Substitutions in an antibody Fv against a YkvA family protein

The target is a YkvA family protein from Bacteroidaceae, possibly one domain of it.

Target sequence: MDNSKYNSSYSEKGLWEKIAKYAKKTGRGVVVNALKLYYAMALGVATPAQVAAIIGALGYFISPIDAVPDVLPGGLADDGGVLTLAVATLACCSDPKVVEAANAKASEWFD

Starting Fv (heavy chain H: and light chain L:, each numbered sequentially; residues without a prefix are the target's): VH: DVQLQESGPGLVKPSQSLSLTCSVTGYSIKSGNFQSWIRQFPGNKLEWMGYILDKGLQQFNPSLKSRFSITRDTSKNQFFLKLNSVTTEDTATYYCTRTSILINGMDFWGQGTSVTVSS VL: DIQLTQTTSSLSASLGDRVTISCRASQDISDIFNWYQQKPDGTVKLLIYYASNLHSGVPSRFTASGSGRDYSLAISNLEQEDIATYFCQQRDGNLFTFGGGTKLEIK

The two are predicted to dock like this:
């Protein structure tokens, strides 16, 4: 998956605002996936190629424009679908430290 | 209008602890950004000291790990540096920074505060 | 640990010149490579992120390129405000490291 066109859309502020939006909608899965991608970078677990993929996926997620890339599976994928695909394809996102950090942070909204 | 401002003593005696405060405006330190400390030695060398993201999510430069800590007071939007057992080699300008994970770099820097370690 | 070397510690040029500042990594690194400007008063700004991307608000006369071990920052049409020290930075795992800096003076 190539999300490179969204690299300029990402921001820390935008990420946390979007996460908070999904937390209000009981979107735990989307929140945890965004956090896995974020913490894979934050904890230094992601390789350079994985960082590029993560930046693209998070840039798409953060984008305030509701453009859905025509090449995504289903053609109706929302913000959460891009994150799910990225997490499923990136081994760094299953690192125990990453998973632990993501779930711990998510508990601030859901538990 | 993100601003970071260092404060603390400019002079510390050897073997004492250095404590500095970073006061943040323009964003909330709870929002998942890294809060980081960087120091610059005489002769311009920059050294990343460490970051804190959340309680329990901290990383330190291996050269400082046993002497250095970062803490936060999120209610005051402040974070802190503590460096124990200082020597004259800790004389430097200390910067607090925001580290953007998405850039893997420091997108906002404080103005820096000069600290001299001397008898 | 990855070391970044800026072999030129000081550089003089005239207004309007084009200069290039080099930074070399001790081994091949990713495009996680940034450039900073430190003004004489000590203020620091991010200029370039991910090897070649211009940070918001930075004049287009700043450009950068590089990959692997060799990275450079170029400044065209030098202006008085470009008097500063320029640092490169990379991240490997949990460690951020900086080059030694290149001080630019305008004669």
């Amino acid at each position: 998956m190539d999300n490179s066109k969204y690299n300029s859309s990402y921001s820390e502020k935008g990420l946390w605002e979007k996460i908070a939006k999904y937390a209000k909608k009981t979107g735990r899965g989307v929140v945890v996936n965004a956090l896995k991608l974020y913490y894979a970078m934050a904890l230094g677990v992601a390789t350079p190629a994985q960082v590029a993929a993560i930046i693209g996926a998070l840039g798409y997620f953060i984008s305030p424009i509701d453009a859905v890339p025509d090449v995504l599976p289903g053609g109706l994928a929302d913000d959460g679908g891009v994150l799910t695909l990225a997490v499923a394809t990136l081994a760094c996102c299953s690192d125990p430290k990453v998973v632990e950090a993501a779930n711990a942070k998510a508990s601030e909204w859901f538990d | 209008d993100v601003q970071l401002q260092e404060s603390g003593p400019g002079l510390v005696k050897p073997s004492q602890s250095l404590s500095l405060t970073c006061s943040v405006t323009g964003y909330s330190i709870k929002s998942g950004n890294f809060q980081s400390w960087i120091r610059q030695f005489p002769g311009n060398k920059l050294e990343w000291m460490g970051y804190i993201l959340d309680k329990g999510l901290q990383q330190f430069n291996p050269s400082l790990k046993s002497r250095f800590s970062i803490t936060r007071d999120t209610s005051k939007n402040q974070f802190f540096l503590k460096l124990n057992s200082v020597t004259t080699e800790d004389t430097a300008t200390y910067y607090c920074t925001r580290t953007s994970i998405l850039i893997n770099g420091m997108d906002f820097w404080g103005q820096g505060t000069s600290v001299t370690v001397s008898s | 640990d990855i070391q970044l070397t800026q072999t030129t510690s000081s550089l003089s040029a005239s207004l309007g010149d084009r200069v290039t500042i080099s930074c070399r990594a001790s081994q091949d690194i990713s495009d996680i490579f940034n450039w900073y400007q430190q003004k004489p008063d000590g203020t620091v700004k991010l200029l370039i992120y991910y090897a070649s991307n211009l940070h918001s608000g930075v004049p287009s006369r700043f450009t950068a390129s590089g990959s692997g071990r060799d990275y450079s920052l170029a400044i065209s049409n030098l202006e008085q405000e470009d008097i500063a020290t320029y640092f490169c930075q990379q991240r490997d795992g949990n460690l951020f490291t900086f080059g030694g800096g290149t001080k630019l003076e305008i004669k």

All structures and binding changes here are computer predictions, not lab measurements.

1. H:I103R + L:R91W probably gives a much worse binder than the starting design. L:Arg91 hydrogen-bonds to the backbone of Met41 and Ala42, while H:Ile103 only grazes Tyr10. The variant cannot be placed reliably on the target. A rigid indole is unlikely to reproduce arginine's bonds, though either substitution could be responsible.

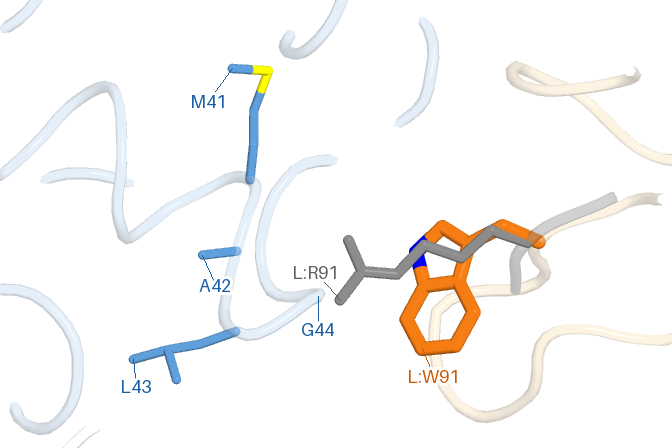
L:R91W laid onto the earlier pose near Met41, Ala42, Leu43 and Gly44, with the old side chain gray, the new one orange and target residues blue. Throughout, dashed lines are the polar contacts of just the one model drawn; the text counts only contacts that most of the models share.

2. Predicted affinity after H:I101V is about unchanged. In CDR-H3, valine keeps isoleucine's packing against Tyr38, Met41 and Ala42, although the backbone hydrogen bond to Glu12 drops out. A slightly smaller branched hydrophobe seems enough for this patch. With nothing gained, the starting design stays.

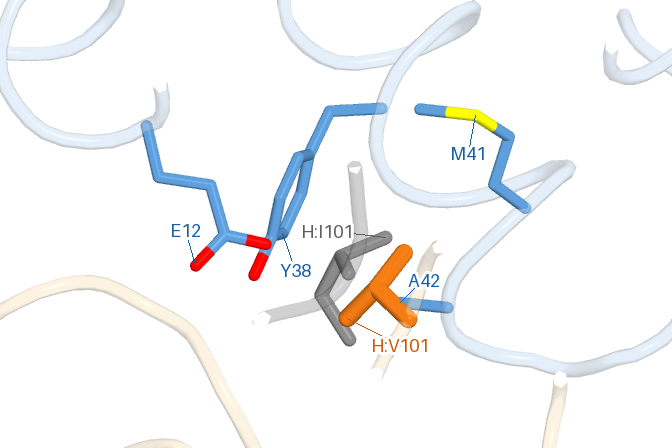
H:I101V with Glu12, Tyr38, Met41 and Ala42.

3. H:S31Y + H:I101P + H:L102E makes the modelled binder far less sticky, and no dependable pose emerges. Originally, H:Ser31 bonds through its backbone to Trp16, H:Ile101 to Glu12, and H:Leu102 to Tyr10 and Glu12. The leucine also rests against Tyr10, Met41 and Ile55. Proline removes a backbone NH, and glutamate brings negative charge to a greasy patch near Glu12. Both are plausible problems, but neither is separated from the bulky new tyrosine.

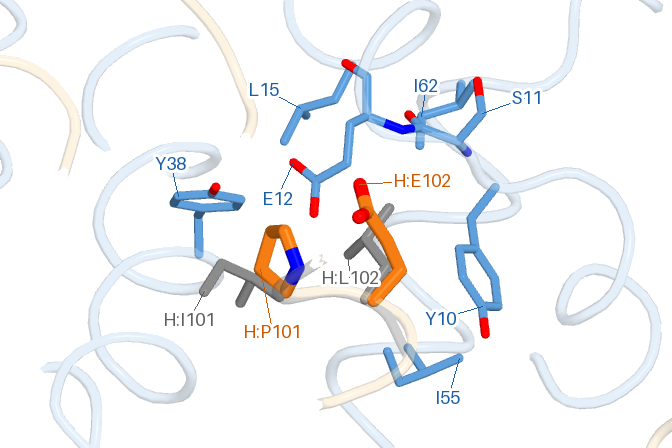
H:L102E and H:I101P laid onto the earlier pose near Tyr10, Glu12, Leu15, Tyr38 and Ile55.

4. The H:L102H + L:R91I variant is expected to bind much less tightly than the best design so far. Its position on the target is uncertain, so I can only reason from the old contacts. Histidine is more polar than the leucine lying against Met41 and Ile55, and isoleucine's side chain cannot donate hydrogen bonds to the backbone of Met41 and Ala42.

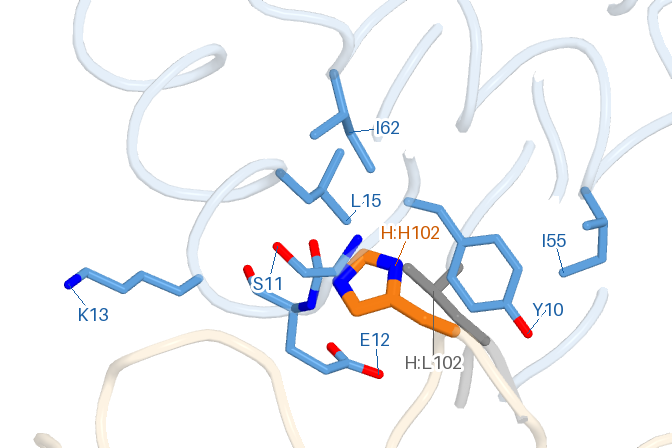
H:L102H laid onto the earlier pose near Tyr10, Glu12, Leu15 and Ile55.

5. With H:S100H + H:I103Y in place, predicted binding falls sharply. H:Ser100 sits against Glu12 and hydrogen-bonds to it, and H:Ile103 brushes Tyr10. The variant yields no trustworthy complex. Two rings may crowd this stretch of CDR-H3, particularly where a small hydroxyl reaches the glutamate.

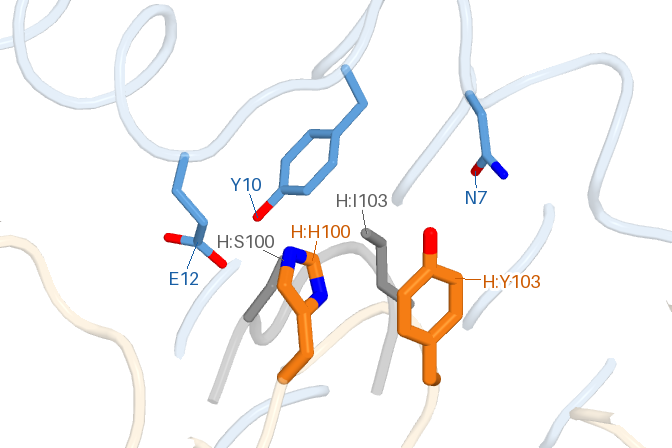
H:S100H and H:I103Y with Asn7, Tyr10 and Glu12.

6. H:Q59E probably gives a better binder, and it becomes the best design so far. Neither glutamine nor glutamate at this CDR-H2 position touches the target consistently here, so direct contacts do not explain the gain. The substitution adds negative charge with little change in size, which makes longer-range attraction to target lysines one possibility.

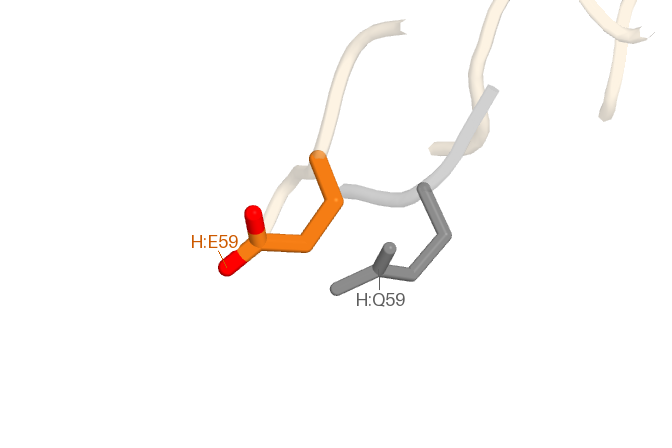
H:Q59E, with no target residue close enough to draw.

7. Computed affinity after L:G93I + L:N94F is greatly reduced relative to the H:Q59E design. These CDR-L3 residues make only glancing contact, L:Gly93 with Leu43 and Gly44, and L:Asn94 with Leu43 and Lys97. With the larger hydrophobes, no convincing pose is found. Glycine and asparagine both tolerate unusual backbone angles, so the pair may distort the loop or simply take up too much room.

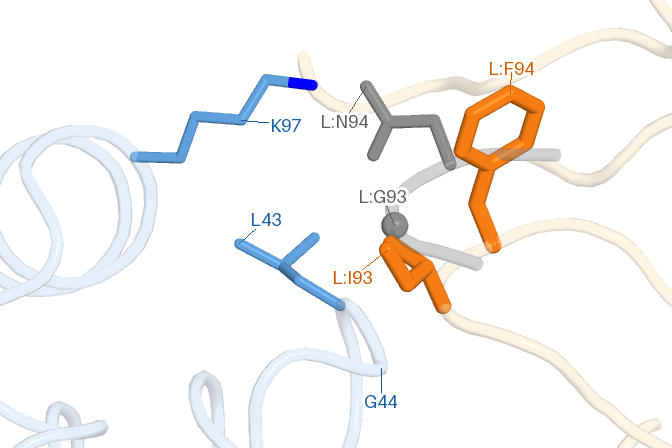
L:G93I and L:N94F with Leu43, Gly44 and Lys97.

8. L:Y50G leaves the binder much less sticky in the prediction. In the best design so far, L:Tyr50 of CDR-L2 lies against Pro48, a favorable meeting of aromatic and proline rings. Glycine removes that surface and loosens the backbone, and the complex can no longer be modelled with confidence. As a lone substitution, this is good evidence that the tyrosine matters.

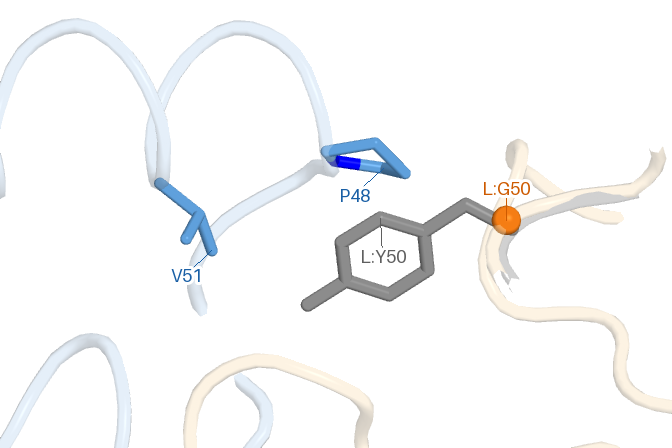
L:Y50G laid onto the earlier pose near Pro48 and Val51.

9. The H:S31T + H:I101T + L:Y50P variant is predicted to bind less tightly than the best design so far. H:Thr101 keeps the packing on Tyr38, Met41 and Ala42 and adds hydrogen bonds to Glu12 and Tyr38. H:Ser100 also bonds to Glu12, and L:Ser30 meets Pro48. However, L:Pro50 loses the tyrosine's contact with Pro48, and H:Thr31 loses serine's light touch on Glu12 and Trp16. H:Leu102 also leaves Met41, and L:Arg91 leaves Leu43. The new bonds apparently fail to cover these losses, though threonine at H:101 may itself be harmless.

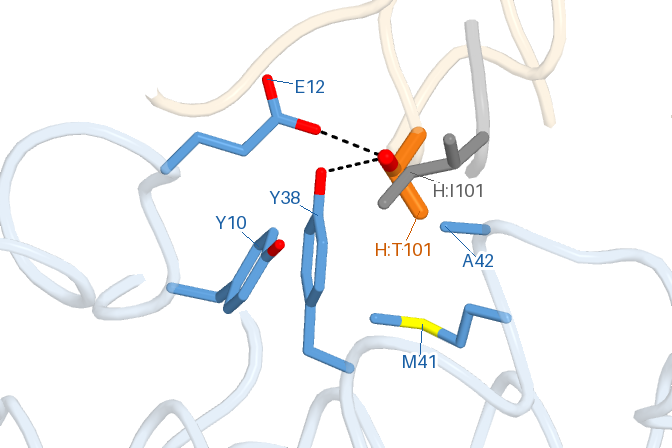
H:I101T with Tyr10, Glu12, Tyr38, Met41 and Ala42.

10. With H:Q58S in place, modelled binding falls a long way. Neither side chain at this CDR-H2 position has a lasting contact with the target. Elsewhere, L:Arg91 loses its packing on Leu43 and its hydrogen bond to that residue's backbone. The effect looks indirect, and the contacts do not readily explain its size.

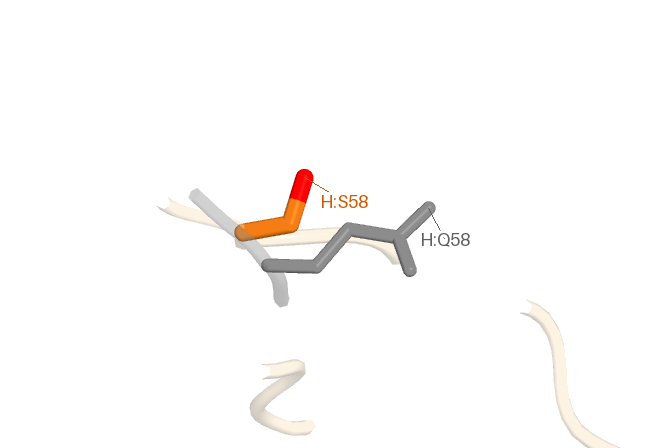
H:Q58S, with no target residue near enough to show.

11. H:S31G + H:G32A probably gives a much worse binder. In CDR-H1, H:Ala32 keeps glycine's backbone hydrogen bond to Tyr38 and adds packing against Glu12, Trp16 and Tyr38. H:Gly31 still skims Trp16 but no longer reaches Glu12. The contacts look richer, so they do not account for the drop. Moving the glycine along by one position may change the loop's preferred shape.

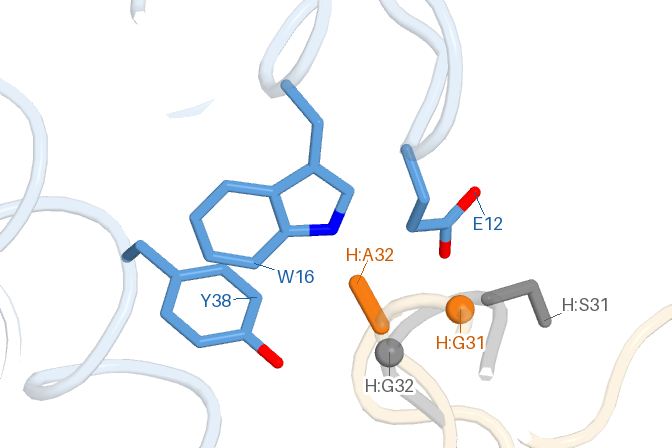
H:G32A and H:S31G with Glu12, Trp16 and Tyr38.

12. Expected affinity after H:Y51L + L:Y50S is strongly reduced, and the binding position becomes uncertain. Beforehand, H:Tyr51 sits lightly against Ala42 and Leu43, and L:Tyr50 covers Pro48. Leucine lacks the hydroxyl that could reach the Ala42 backbone, and serine offers little surface to Pro48. The result agrees with trial 8, although the heavy-chain substitution may contribute too.

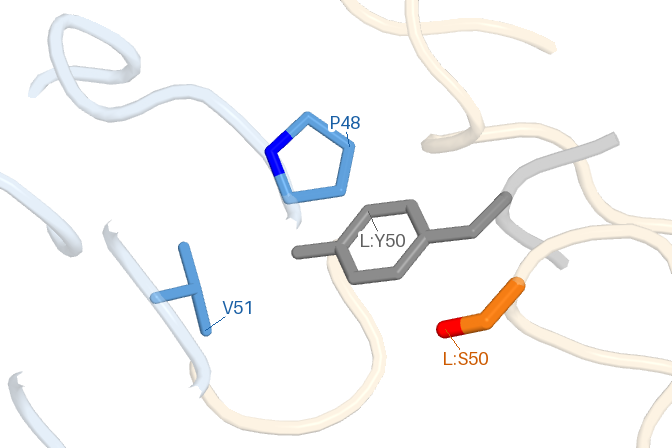
L:Y50S with Pro48 and Val51.

13. H:Q35W renders the binder less sticky in the model. Neither residue at this position, at the end of CDR-H1, makes steady contact with the target. H:Asn33 gains packing on Glu12 and a backbone hydrogen bond to Tyr38, while L:Tyr50 loses Pro48 and L:Arg91 loses Leu43. The large indole may rearrange the loops from within, here at the light chain's expense.

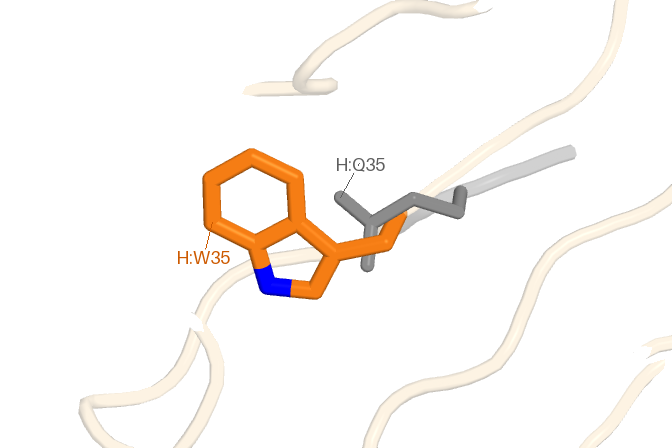
H:Q35W, with no target residue within drawing range.

14. The H:G32P + H:F34N + H:Q35W variant is predicted to bind far more tightly than the best design so far, and takes its place. The pose shifts. H:Pro32 trades glycine's backbone bond to Tyr38 for packing against Trp16 and Lys105. H:Asn34 gives up phenylalanine's contact with Ala42, and H:Trp35 still has no steady target contact. CDR-H2 closes in, with H:Tyr51 bonding to the Ala42 backbone and H:Leu53 meeting Ala42 and Leu43. Meanwhile, H:Leu57 leaves Tyr39, and H:Leu102 leaves Met41 and Ile55. Since H:Q35W alone was unfavorable, the gain needs at least one of its partners. Perhaps proline stiffens the loop while the smaller residue at H:34 allows a closer fit.

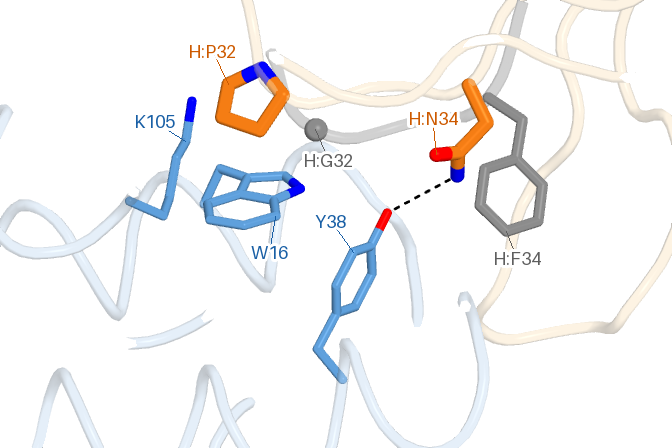
H:G32P and H:F34N near Trp16, Tyr38 and Lys105, with the old binder laid onto the new pose.

15. With H:L53F + L:Y49G + L:R91I in place, computed binding falls steeply from that new level, and no reliable pose remains. H:Leu53 nestles against Tyr39, Ala42 and Leu43, where phenylalanine may be too large. L:Tyr49, a framework residue, packs against Tyr6 and hydrogen-bonds to its backbone, and glycine has no side chain to do either. L:Ile91 again removes the arginine that bonds to Met41 and Ala42. Any of these could be costly.

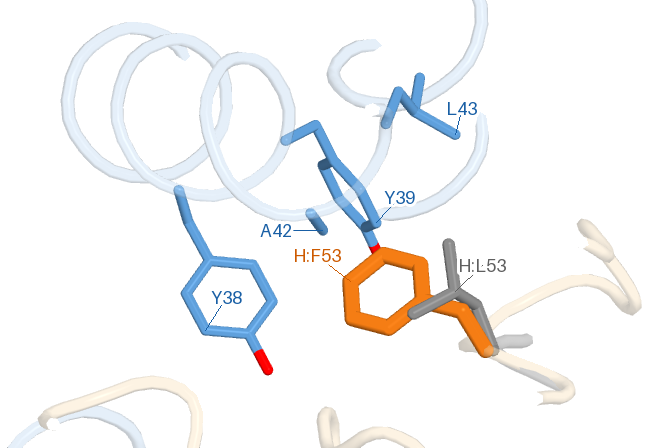
H:L53F laid onto the earlier pose near Tyr38, Tyr39, Ala42 and Leu43.

16. H:K30R + H:L102M probably gives a much worse binder. H:Lys30 only just reaches Lys105, and arginine makes no steady contact. H:Leu102 has backbone bonds to Tyr10 and Glu12 and packs against Tyr10, Ser11, Glu12 and Leu15, whereas methionine loses the bonds and touches Tyr10 and Ile55. As the pose moves, H:Pro32 loses Lys105 and H:Tyr51 loses its bond to Ala42. H:Leu57 swaps Leu43 for Tyr39 and Ala101, and L:Tyr50 regains Pro48. Flexible methionine may seat CDR-H3 less well than branched leucine, but it is not tested alone.

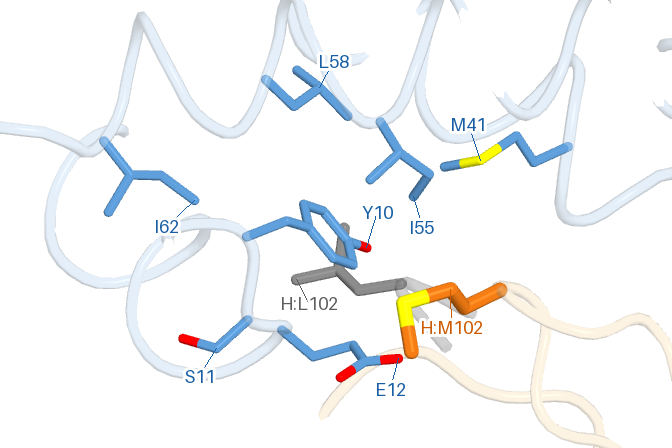
H:L102M with Tyr10, Ser11, Glu12, Met41 and Ile55.

17. Predicted affinity after H:N34A + H:Q58S is improved, and both substitutions are kept. Neither position contacts the target steadily before or after. H:Pro32 even loses Lys105, and H:Leu53 loses Tyr39 and Leu43, so the contacts do not explain the gain. H:Q58S alone was strongly unfavorable in trial 10. Either alanine outweighs it, or serine behaves differently beside the remodelled CDR-H1.

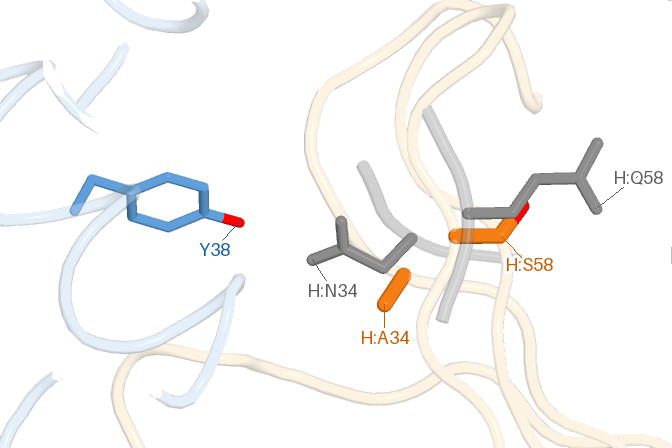
H:N34A and H:Q58S with Tyr38.

The best design overall is the one from trial 17, which carries H:G32P + H:F34A + H:Q35W + H:Q58S + H:Q59E relative to the start. It is predicted to bind far better than the starting design, with a confidently modelled interface.

Final sequence: VH: DVQLQESGPGLVKPSQSLSLTCSVTGYSIKSPNAWSWIRQFPGNKLEWMGYILDKGLSEFNPSLKSRFSITRDTSKNQFFLKLNSVTTEDTATYYCTRTSILINGMDFWGQGTSVTVSS VL: DIQLTQTTSSLSASLGDRVTISCRASQDISDIFNWYQQKPDGTVKLLIYYASNLHSGVPSRFTASGSGRDYSLAISNLEQEDIATYFCQQRDGNLFTFGGGTKLEIK

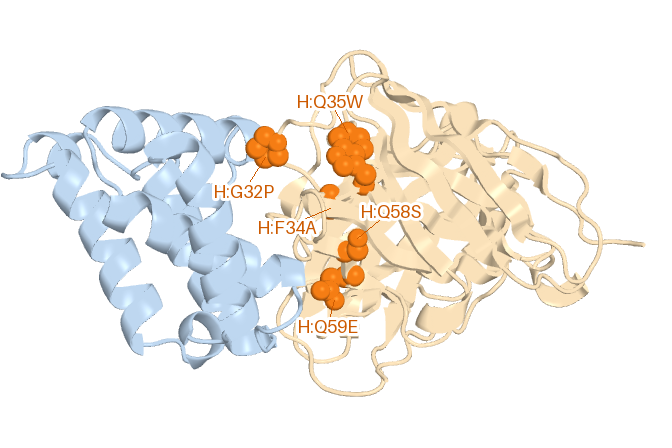
The whole final complex, with the target pale blue, the binder pale orange and side chains that differ from the start as orange spheres.

So what does this target want? The predictions favor a CDR-H3 that combines hydrogen bonds with compact hydrophobes. Small, polar H:Ser100 bonds to Glu12. H:Ile101 covers Tyr38, Met41 and Ala42, with valine doing about as well. H:Leu102 bonds through its backbone to Tyr10 and Glu12 and packs as far as Leu15 and Tyr38, while H:Ile103 rests on Tyr10.

The backbone around Met41 and Ala42 suits hydrogen-bond donors, supplied by L:Arg91 and H:Tyr51. Nearby, H:Leu53 and H:Leu57 give nonpolar cover to Ala42 and Tyr39. Acidic side chains suit the target's lysines: in the final model H:Glu59 forms a salt bridge with Lys97, and H:Asp54 forms one with Lys105, although it also lies near Glu108. On the light chain, the models favor tyrosine at L:49 against Tyr6 and at L:50, which ends up against Ile55, with L:Ser30 on Pro48 and L:Ile32 on Val51.

In CDR-H1, the favored combination is H:Pro32 against Glu12 and Trp16, a small residue at H:34 and tryptophan at H:35. Treat these and H:Ser58 as a set, since H:Q35W and H:Q58S each lower predicted binding when tried alone.

The predictions argue against stripping the ring from L:Tyr50. With less certainty, because those substitutions always come in groups, they also argue against replacing L:Arg91 or H:Leu102, or adding bulk at H:100, H:103, L:93 and L:94. Extra contacts alone are a poor guide here, as the favored designs depend partly on positions that make no steady contact with the target.